# Shaping a helical minibinder against an ArnR1-like winged helix protein

A phenylalanine at the tip of the last helix stands out in this binding site, flanked by a second phenylalanine and a leucine. It belongs to an ArnR1-like winged helix-turn-helix domain-containing protein, here the target of a 78-residue minibinder. All structures, and every verdict on whether a change strengthens, weakens or maintains binding, come from computation rather than measurement.

Target sequence: MKRKRSRTDIIHDMLRCILEKNNRIKPTHLMYKSNLSHSQMNLYLEELLKMGLIGKIAEKGKTLIMTTTKGTDFYRQYSQMREFEKTFGLE

Starting binder: DSEEFLERFWEALYTELAALAAELEGEEDEEERARRRRELKNALRWARRNLEGLLKQFARARKARAEEDEDEDEDDDD

This is the structural model for those sequences.
Amino acid sequence: MKRKRSRTDIIHDMLRCILEKNNRIKPTHLMYKSNLSHSQMNLYLEELLKMGLIGKIAEKGKTLIMTTTKGTDFYRQYSQMREFEKTFGLE
Amino acid sequence: DSEEFLERFWEALYTELAALAAELEGEEDEEERARRRRELKNALRWARRNLEGLLKQFARARKARAEEDEDEDEDDDD
């Protein structure tokens, strides 16, 4: 029963998954890697799009998800906060 | 302006964290180190709550339609 994933942790995980897949990931893969239901995936995806943190792209008839510059920056800033927690044993 | 808020949020957070970390690293008394560690923990907890609040504001500003559609996390028809 350690600390549960907050909403911002989930968003960070989603951004990480996108970047790990060369900044191009299928929506279904992103959902599975982020451990989200379809409803949660739709809500978080809409949130990230509205904030300008991700974008959708079409490649060869497929819809893929990528981070924007803002999304990559959010990921880096949040990662730095997580590293701070680890460094001081605050997780 | 939401983008400006996020930028200011991160700047304020890392300024505070750096100051608290410097005080913790320089503190040799165990009771004071424990207190400083709690301060750092509280700052990080505050940061998470604030960030979640900002994200909820973005979601609400985008849309009232969430009311009728209701975010039902259990729906997976596929």

Two binder helices form the interface. Helix 1 follows the target from Lys70 to that phenylalanine, Phe88, and helix 2 runs back from target Leu90 toward target Lys50. Below, residues belong to the binder unless assigned to the target. Each variant is compared with the template, meaning the best design so far.

## 1. A21K, L24P and K41N

Ala21 sits against target Phe84 and Phe88, Leu24 meets the latter ring, and Lys41 grazes target Leu90. The variant ranks far lower, has no reliable bound arrangement, and is set aside. Proline probably disrupts helix 1, while lysine at 21 would push a long, charged chain into a tight aromatic contact.

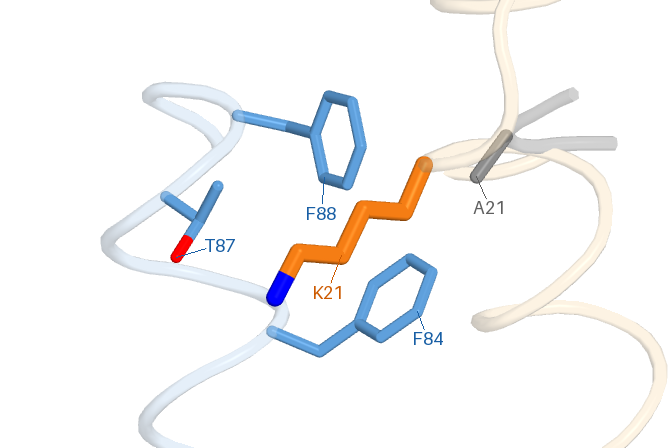
A21K, overlaid on the template's pose near target Phe84, Thr87 and Phe88, with the old side chain gray, the new one orange and target residues blue. These views use one predicted model apiece and draw its polar contacts as dashes; the text counts only contacts that most of the models share.

## 2. E7S and R62G

Glu7 in helix 1 has no lasting target contact, whereas Arg62 in helix 2 lies against target Lys50. The pair is predicted to boost binding and enters the template. Ser7 stays clear of the target, Gly62 only brushes the lysine, and Trp10 gains target Met81. Relief of repulsion between positive charges is a plausible reason, although neither change is tested alone.

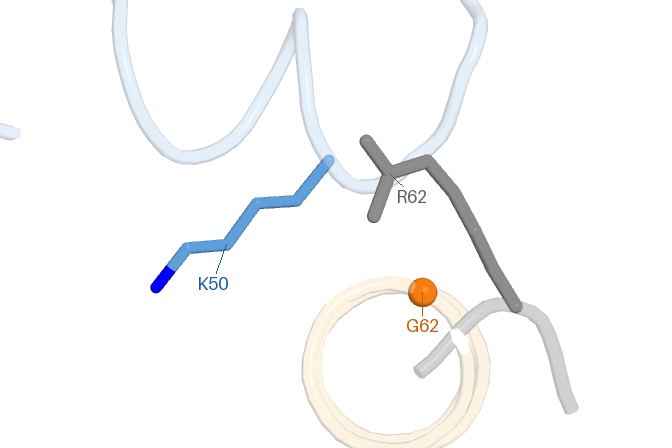
R62G beside target Lys50, with the earlier binder overlaid on the new pose.

## 3. Y14L, A43V and K63R

Tyr14 in helix 1 hydrogen-bonds to the backbone of target Gln77 and Met81 and rests on target Gln80 and Met81. Ala43 has no steady partner, and Lys63 touches target Lys50. The calculation disfavors this variant, so the template stands. Leu14 keeps only target Gln80, Leu13 loses target Met81, and Arg63 leaves the interface. Losing the tyrosine's broad contact likely outweighs any relief of charge repulsion at 63.

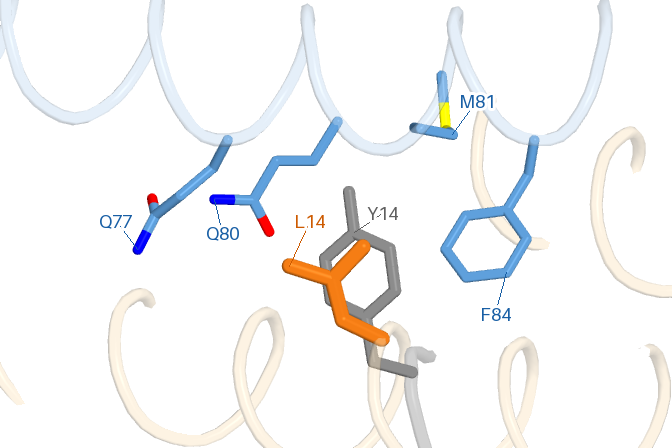
Y14L with target Gln77, Gln80, Met81 and Phe84.

## 4. E25Q, L40K and A59L

Glu25 leans on target Phe88, Leu40 on target Phe88 and Leu90, and Ala59 on target Met51. Predicted binding falls sharply, and the changes are dropped. No dependable complex emerges to show why. Lysine at 40 may be costly to bury among nonpolar groups, and leucine may overfill the space at 59.

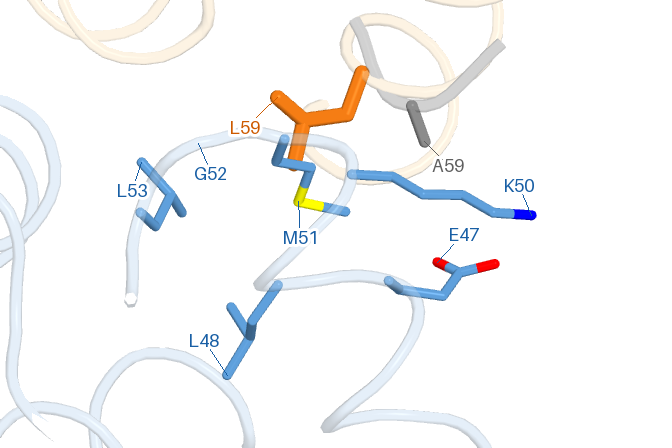
A59L, overlaid on the template's pose near target Lys50, Met51 and Leu53.

## 5. L51S and F58Y

In helix 2, Leu51 contacts target Thr8, Phe74 and Tyr78, while Phe58 skims target Lys50. This variant ranks lower and is not kept. Ser51 hydrogen-bonds to target Thr8 but gives up target Phe74. Tyr58 reaches target Leu53, Lys70 and Phe74 and hydrogen-bonds to target Asp73, while Trp10 loses target Tyr78 and Met81. Thinner packing at the center seems to cost more than the new contacts return.

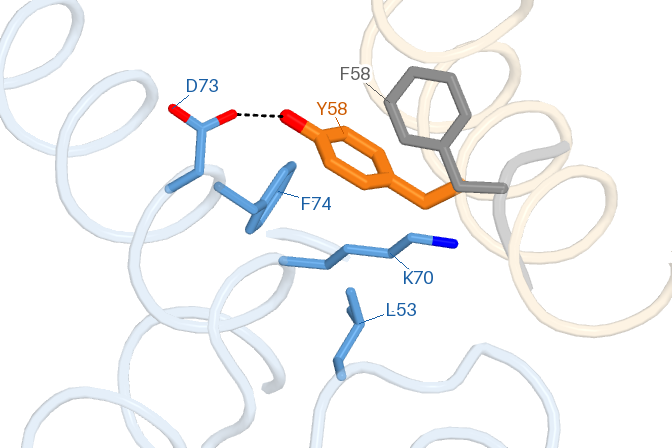
F58Y with target Leu53, Lys70, Asp73 and Phe74, the earlier binder overlaid on the new pose.

## 6. Y14F, L40S and R48N

Tyr14 lies over target Gln80 and Met81, and Leu40 against target Phe88 and Leu90. Arg48 forms salt bridges with target Asp9 and Glu85 and a hydrogen bond with target Tyr78. The combination is strongly disfavored and is discarded, having no trustworthy placement on the target. Serine probably leaves a hole in the nonpolar cluster, and asparagine may be too short for the arginine's partners.

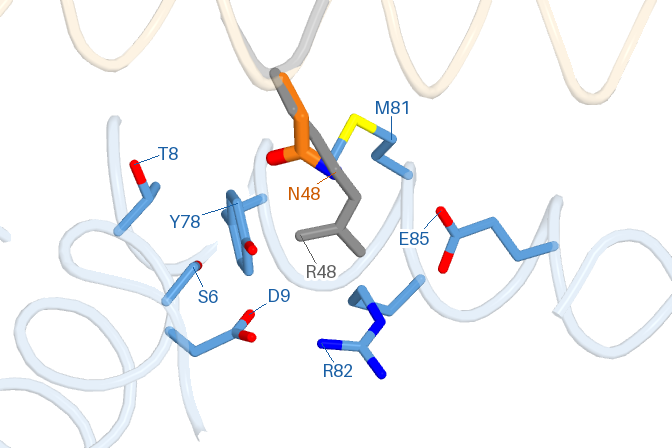
R48N amid target Asp9, Tyr78, Met81, Arg82 and Glu85.

## 7. E3K, Y14F and G62S

Glu3 touches target Lys70, Tyr14 hydrogen-bonds to the target backbone, and Gly62 just reaches target Lys50. The ranking is essentially unchanged, and the template stays. Phe14 lacks the hydrogen bonds but covers target Gln77, Gln80 and Met81. Lys3 hardly meets the target, and Ser62 bonds to the backbone of target Lys50. Unless the changes offset one another, the ring at 14 matters more than its hydroxyl.

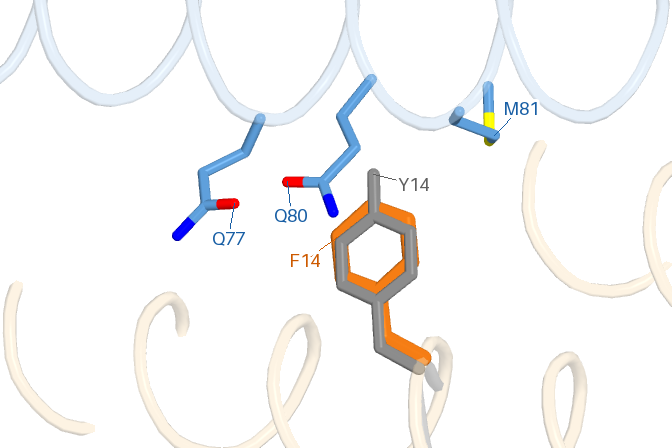
Y14F against target Gln77, Gln80 and Met81.

## 8. L24M, R48E and L55N

Leu24 adjoins target Phe88, Arg48 pairs with target Asp9 and Glu85, and Leu55 nestles against target Met51 and Phe74. These changes are predicted to diminish binding greatly, and none is retained. The binder cannot be placed with confidence. Glutamate at 48 would face acidic neighbors, and asparagine at 55 would put an amide on a nonpolar surface; either could explain the result.

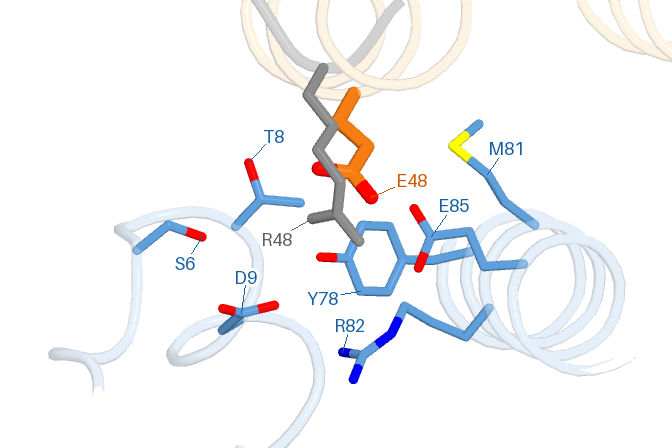
R48E near target Asp9, Tyr78, Arg82 and Glu85.

## 9. E3A, E25L and F58Y

At opposite ends of helix 1, Glu3 contacts target Lys70 and Glu25 contacts target Phe88. Phe58 has only a glancing contact with target Lys50. The calculation favors this variant, which becomes the template. Ala3 leaves the interface, Leu25 keeps the phenylalanine contact, and Tyr58 settles against target Met51, Leu53 and Lys70, although Trp10 loses target Phe74 and Tyr78. Leucine likely suits an aromatic neighbor better than glutamate does, and tyrosine broadens the interface, this time with Leu51 intact. The credit cannot be divided among the changes.

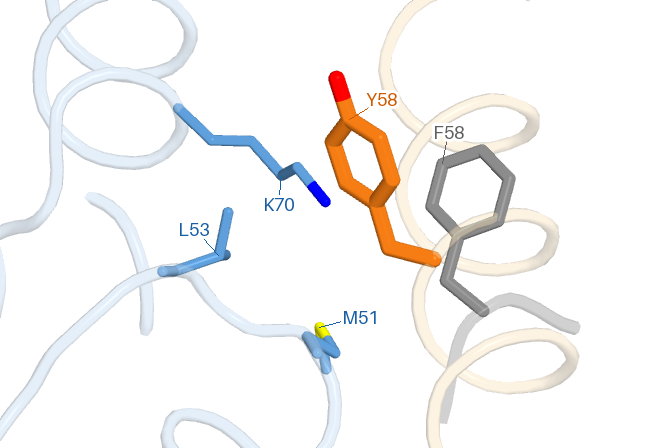
F58Y with target Met51, Leu53 and Lys70.

## 10. R37L, K41M and L55F

Arg37 hydrogen-bonds to the backbone of target Phe88 and Gly89, Lys41 rests on target Leu90, and Leu55 now meets target Thr8 and Phe74. The variant ranks far below the template, which is retained. Without a credible complex, the cause is uncertain: leucine cannot reproduce the arginine's bonds at the end of the target helix, and a rigid ring may crowd position 55.

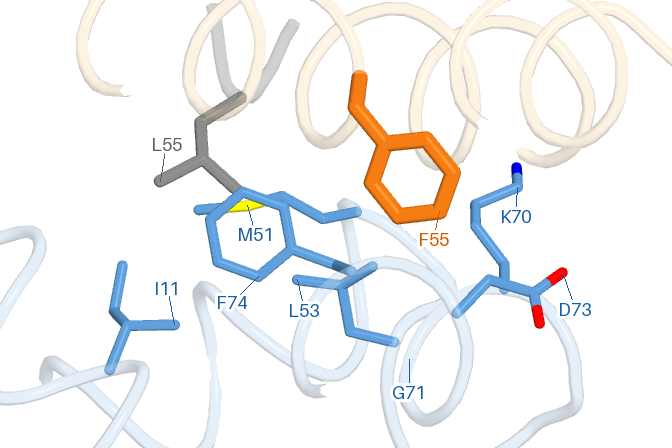
L55F, overlaid on the template's pose among target Ile11, Met51, Leu53 and Phe74.

## 11. L24Y and L51S

Leu24 borders target Phe88, and Leu51 now fits among target Phe74, Gln77, Tyr78 and Met81. A large loss of binding is predicted, and the pair is rejected. Tyr24 still touches its phenylalanine, but Ser51 retains only target Tyr78, to which Arg48 no longer hydrogen-bonds. Together with variant 5, this suggests that position 51 needs nonpolar bulk, though the tyrosine may add to the loss.

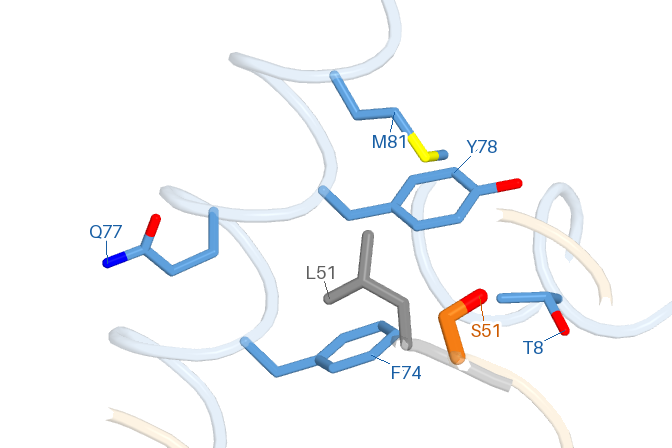
L51S with target Thr8, Phe74, Gln77, Tyr78 and Met81.

## 12. L24V, L54Q and L55F

Leu24 contacts target Phe88, Leu54 grazes target Phe74, and Leu55 lies on target Thr8 and Phe74. The calculation strongly disfavors the set and finds no convincing binding mode, so the template holds. L55F recurs from variant 10, adding to the suspicion of crowding. Valine, which is shorter and less suited to helices than leucine, could also contribute.

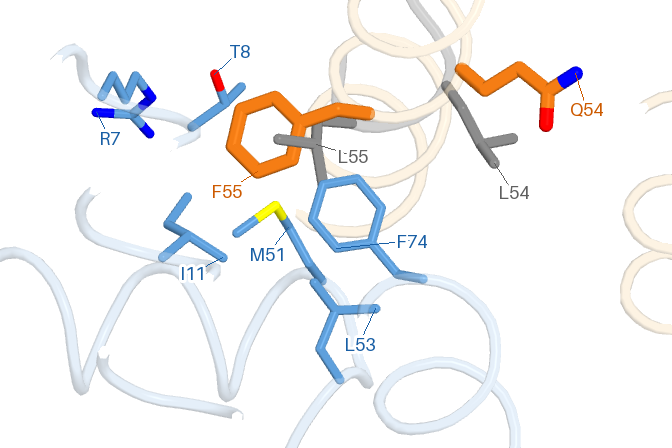
L55F and L54Q near target Thr8, Ile11, Met51 and Phe74.

## 13. R48Q, L51F and E52D

Arg48 bridges to target Asp9 and Glu85 but also lies near the like-charged target Arg82. Leu51 occupies the central patch, and Glu52 touches target Thr8. Predicted binding is about the same, and the changes are not adopted. Gln48 keeps the hydrogen bond to target Tyr78, Phe51 keeps the leucine's partners, and Asp52 bonds to the threonine. Elsewhere, Leu6 gains contacts as Tyr14 loses some. The salt bridges thus appear dispensable here, perhaps because repulsion disappears with them or the other changes compensate.

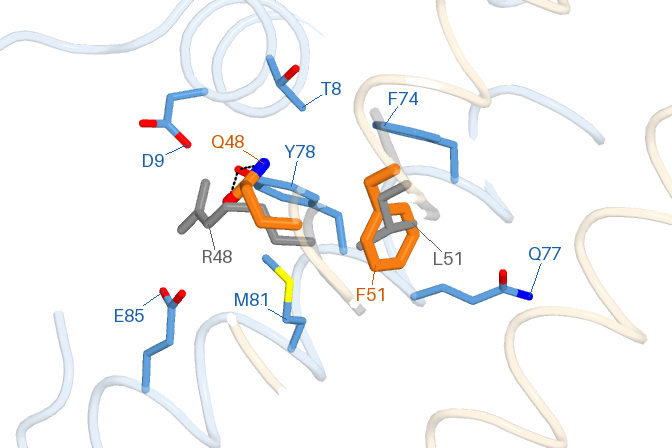
R48Q and L51F with target Asp9, Phe74, Tyr78, Met81 and Glu85.

## 14. K41R and W46R

Lys41 lies along target Leu90, while Trp46, also in helix 2, has no persistent target contact. The variant ranks level with the template and does not replace it. Arg41 preserves the leucine contact, presumably because its aliphatic stem resembles lysine's, and Arg46 remains outside the interface.

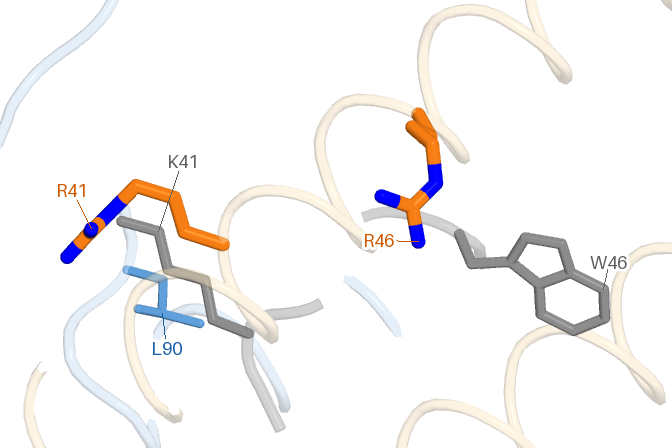
K41R and W46R, shown with target Leu90.

## 15. L24A, L25K and L40N

Leu24, Leu25 and Leu40 surround target Phe88, with Leu40 also reaching target Leu90. Replacing them is predicted to diminish binding severely, so the leucines stay. Ala24 and Lys25 lose steady contact, and Asn40 lies against target Phe84 and Leu90. Leu17 and Leu20 take over target Phe88, while Tyr14 loses its bonds to the target backbone. Stripping this nonpolar enclosure apparently disturbs the seating of helix 1.

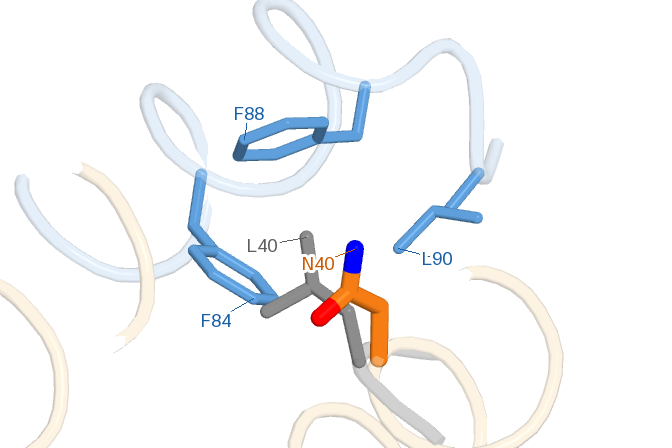
L40N with target Phe84, Phe88 and Leu90.

## 16. L17I, R33K and R45E

Leu17 in helix 1 presses on target Phe84; Arg33 and Arg45 in helix 2 have no regular target partners. This variant ranks higher and becomes the template. Ile17 meets the same ring, Lys33 and Glu45 stay off the target, and Arg48 loses its salt bridge to target Asp9. The contacts do not explain the gain, which might reflect subtler packing or the binder's own charge balance.

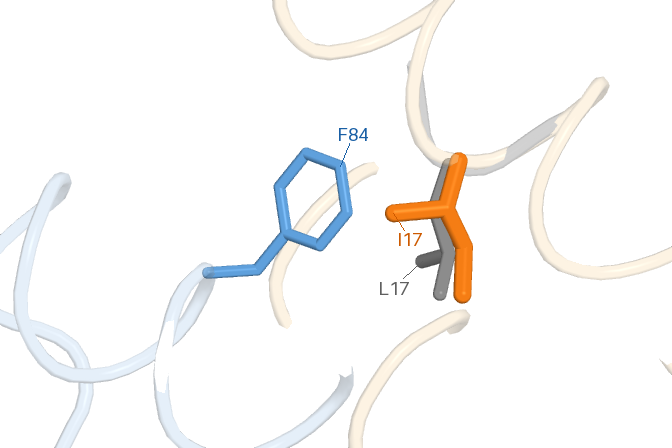
L17I beside target Phe84.

## 17. Y14L and K41R

Tyr14 now spans target Gln77, Gln80, Met81 and Phe84, and Lys41 touches target Leu90. The pair is disfavored, leaving the template in place. Leu14 reaches only target Gln80 and Phe84 and makes no hydrogen bonds to the target, while Arg41 keeps its contact. Because K41R is tolerated in variant 14, the missing ring is the likelier cause, echoing variant 3.

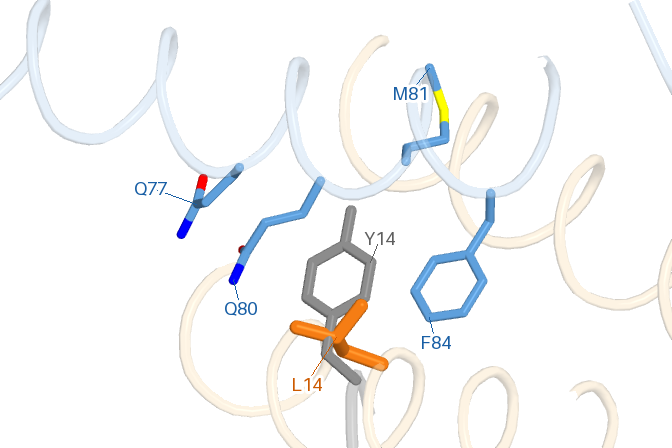
Y14L among target Gln77, Gln80, Met81 and Phe84.

## The resulting design

The best design overall is variant 16, which carries E3A, E7S, L17I, E25L, R33K, R45E, F58Y and R62G. It ranks far above the starting binder, and its interface is predicted with confidence.

Final sequence: DSAEFLSRFWEALYTEIAALAAELLGEEDEEEKARRRRELKNALEWARRNLEGLLKQYARAGKARAEEDEDEDEDDDD

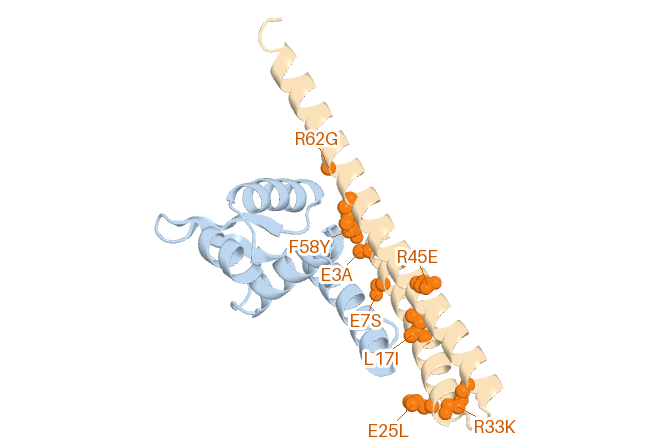
The whole final complex, with the target pale blue, the binder pale orange and side chains that differ from the start as orange spheres.

## What the target wants from a binder

The predictions favor a long, mostly nonpolar interface, although each positional preference is inferred from grouped changes. At the center, they favor an aromatic ring at 14, tyrosine or phenylalanine, over target Gln77, Gln80 and Met81. Position 51 suits leucine or phenylalanine against target Phe74 and Tyr78, with Leu44 continuing the packing along the target helix. Position 48 accepts arginine or glutamine, both able to hydrogen-bond to target Tyr78.

Around target Phe84, Phe88 and Leu90, the favored arrangement is a small Ala21 among aliphatic side chains at 17, 24, 25 and 40, with Arg37 bonding to the target backbone. At the other end, the calculation favors Leu55 and Tyr58 near target Met51, and a small, uncharged residue at 62 beside target Lys50.

The predictions argue against polar or charged residues at 40, serine at 51, leucine at 14, asparagine or glutamate at 48, and asparagine or phenylalanine at 55. Lysine at 21 and proline within helix 1 are also suspect. Every variant that replaces Leu24 ranks far lower, always alongside another plausible cause, so keeping that leucine is the cautious choice.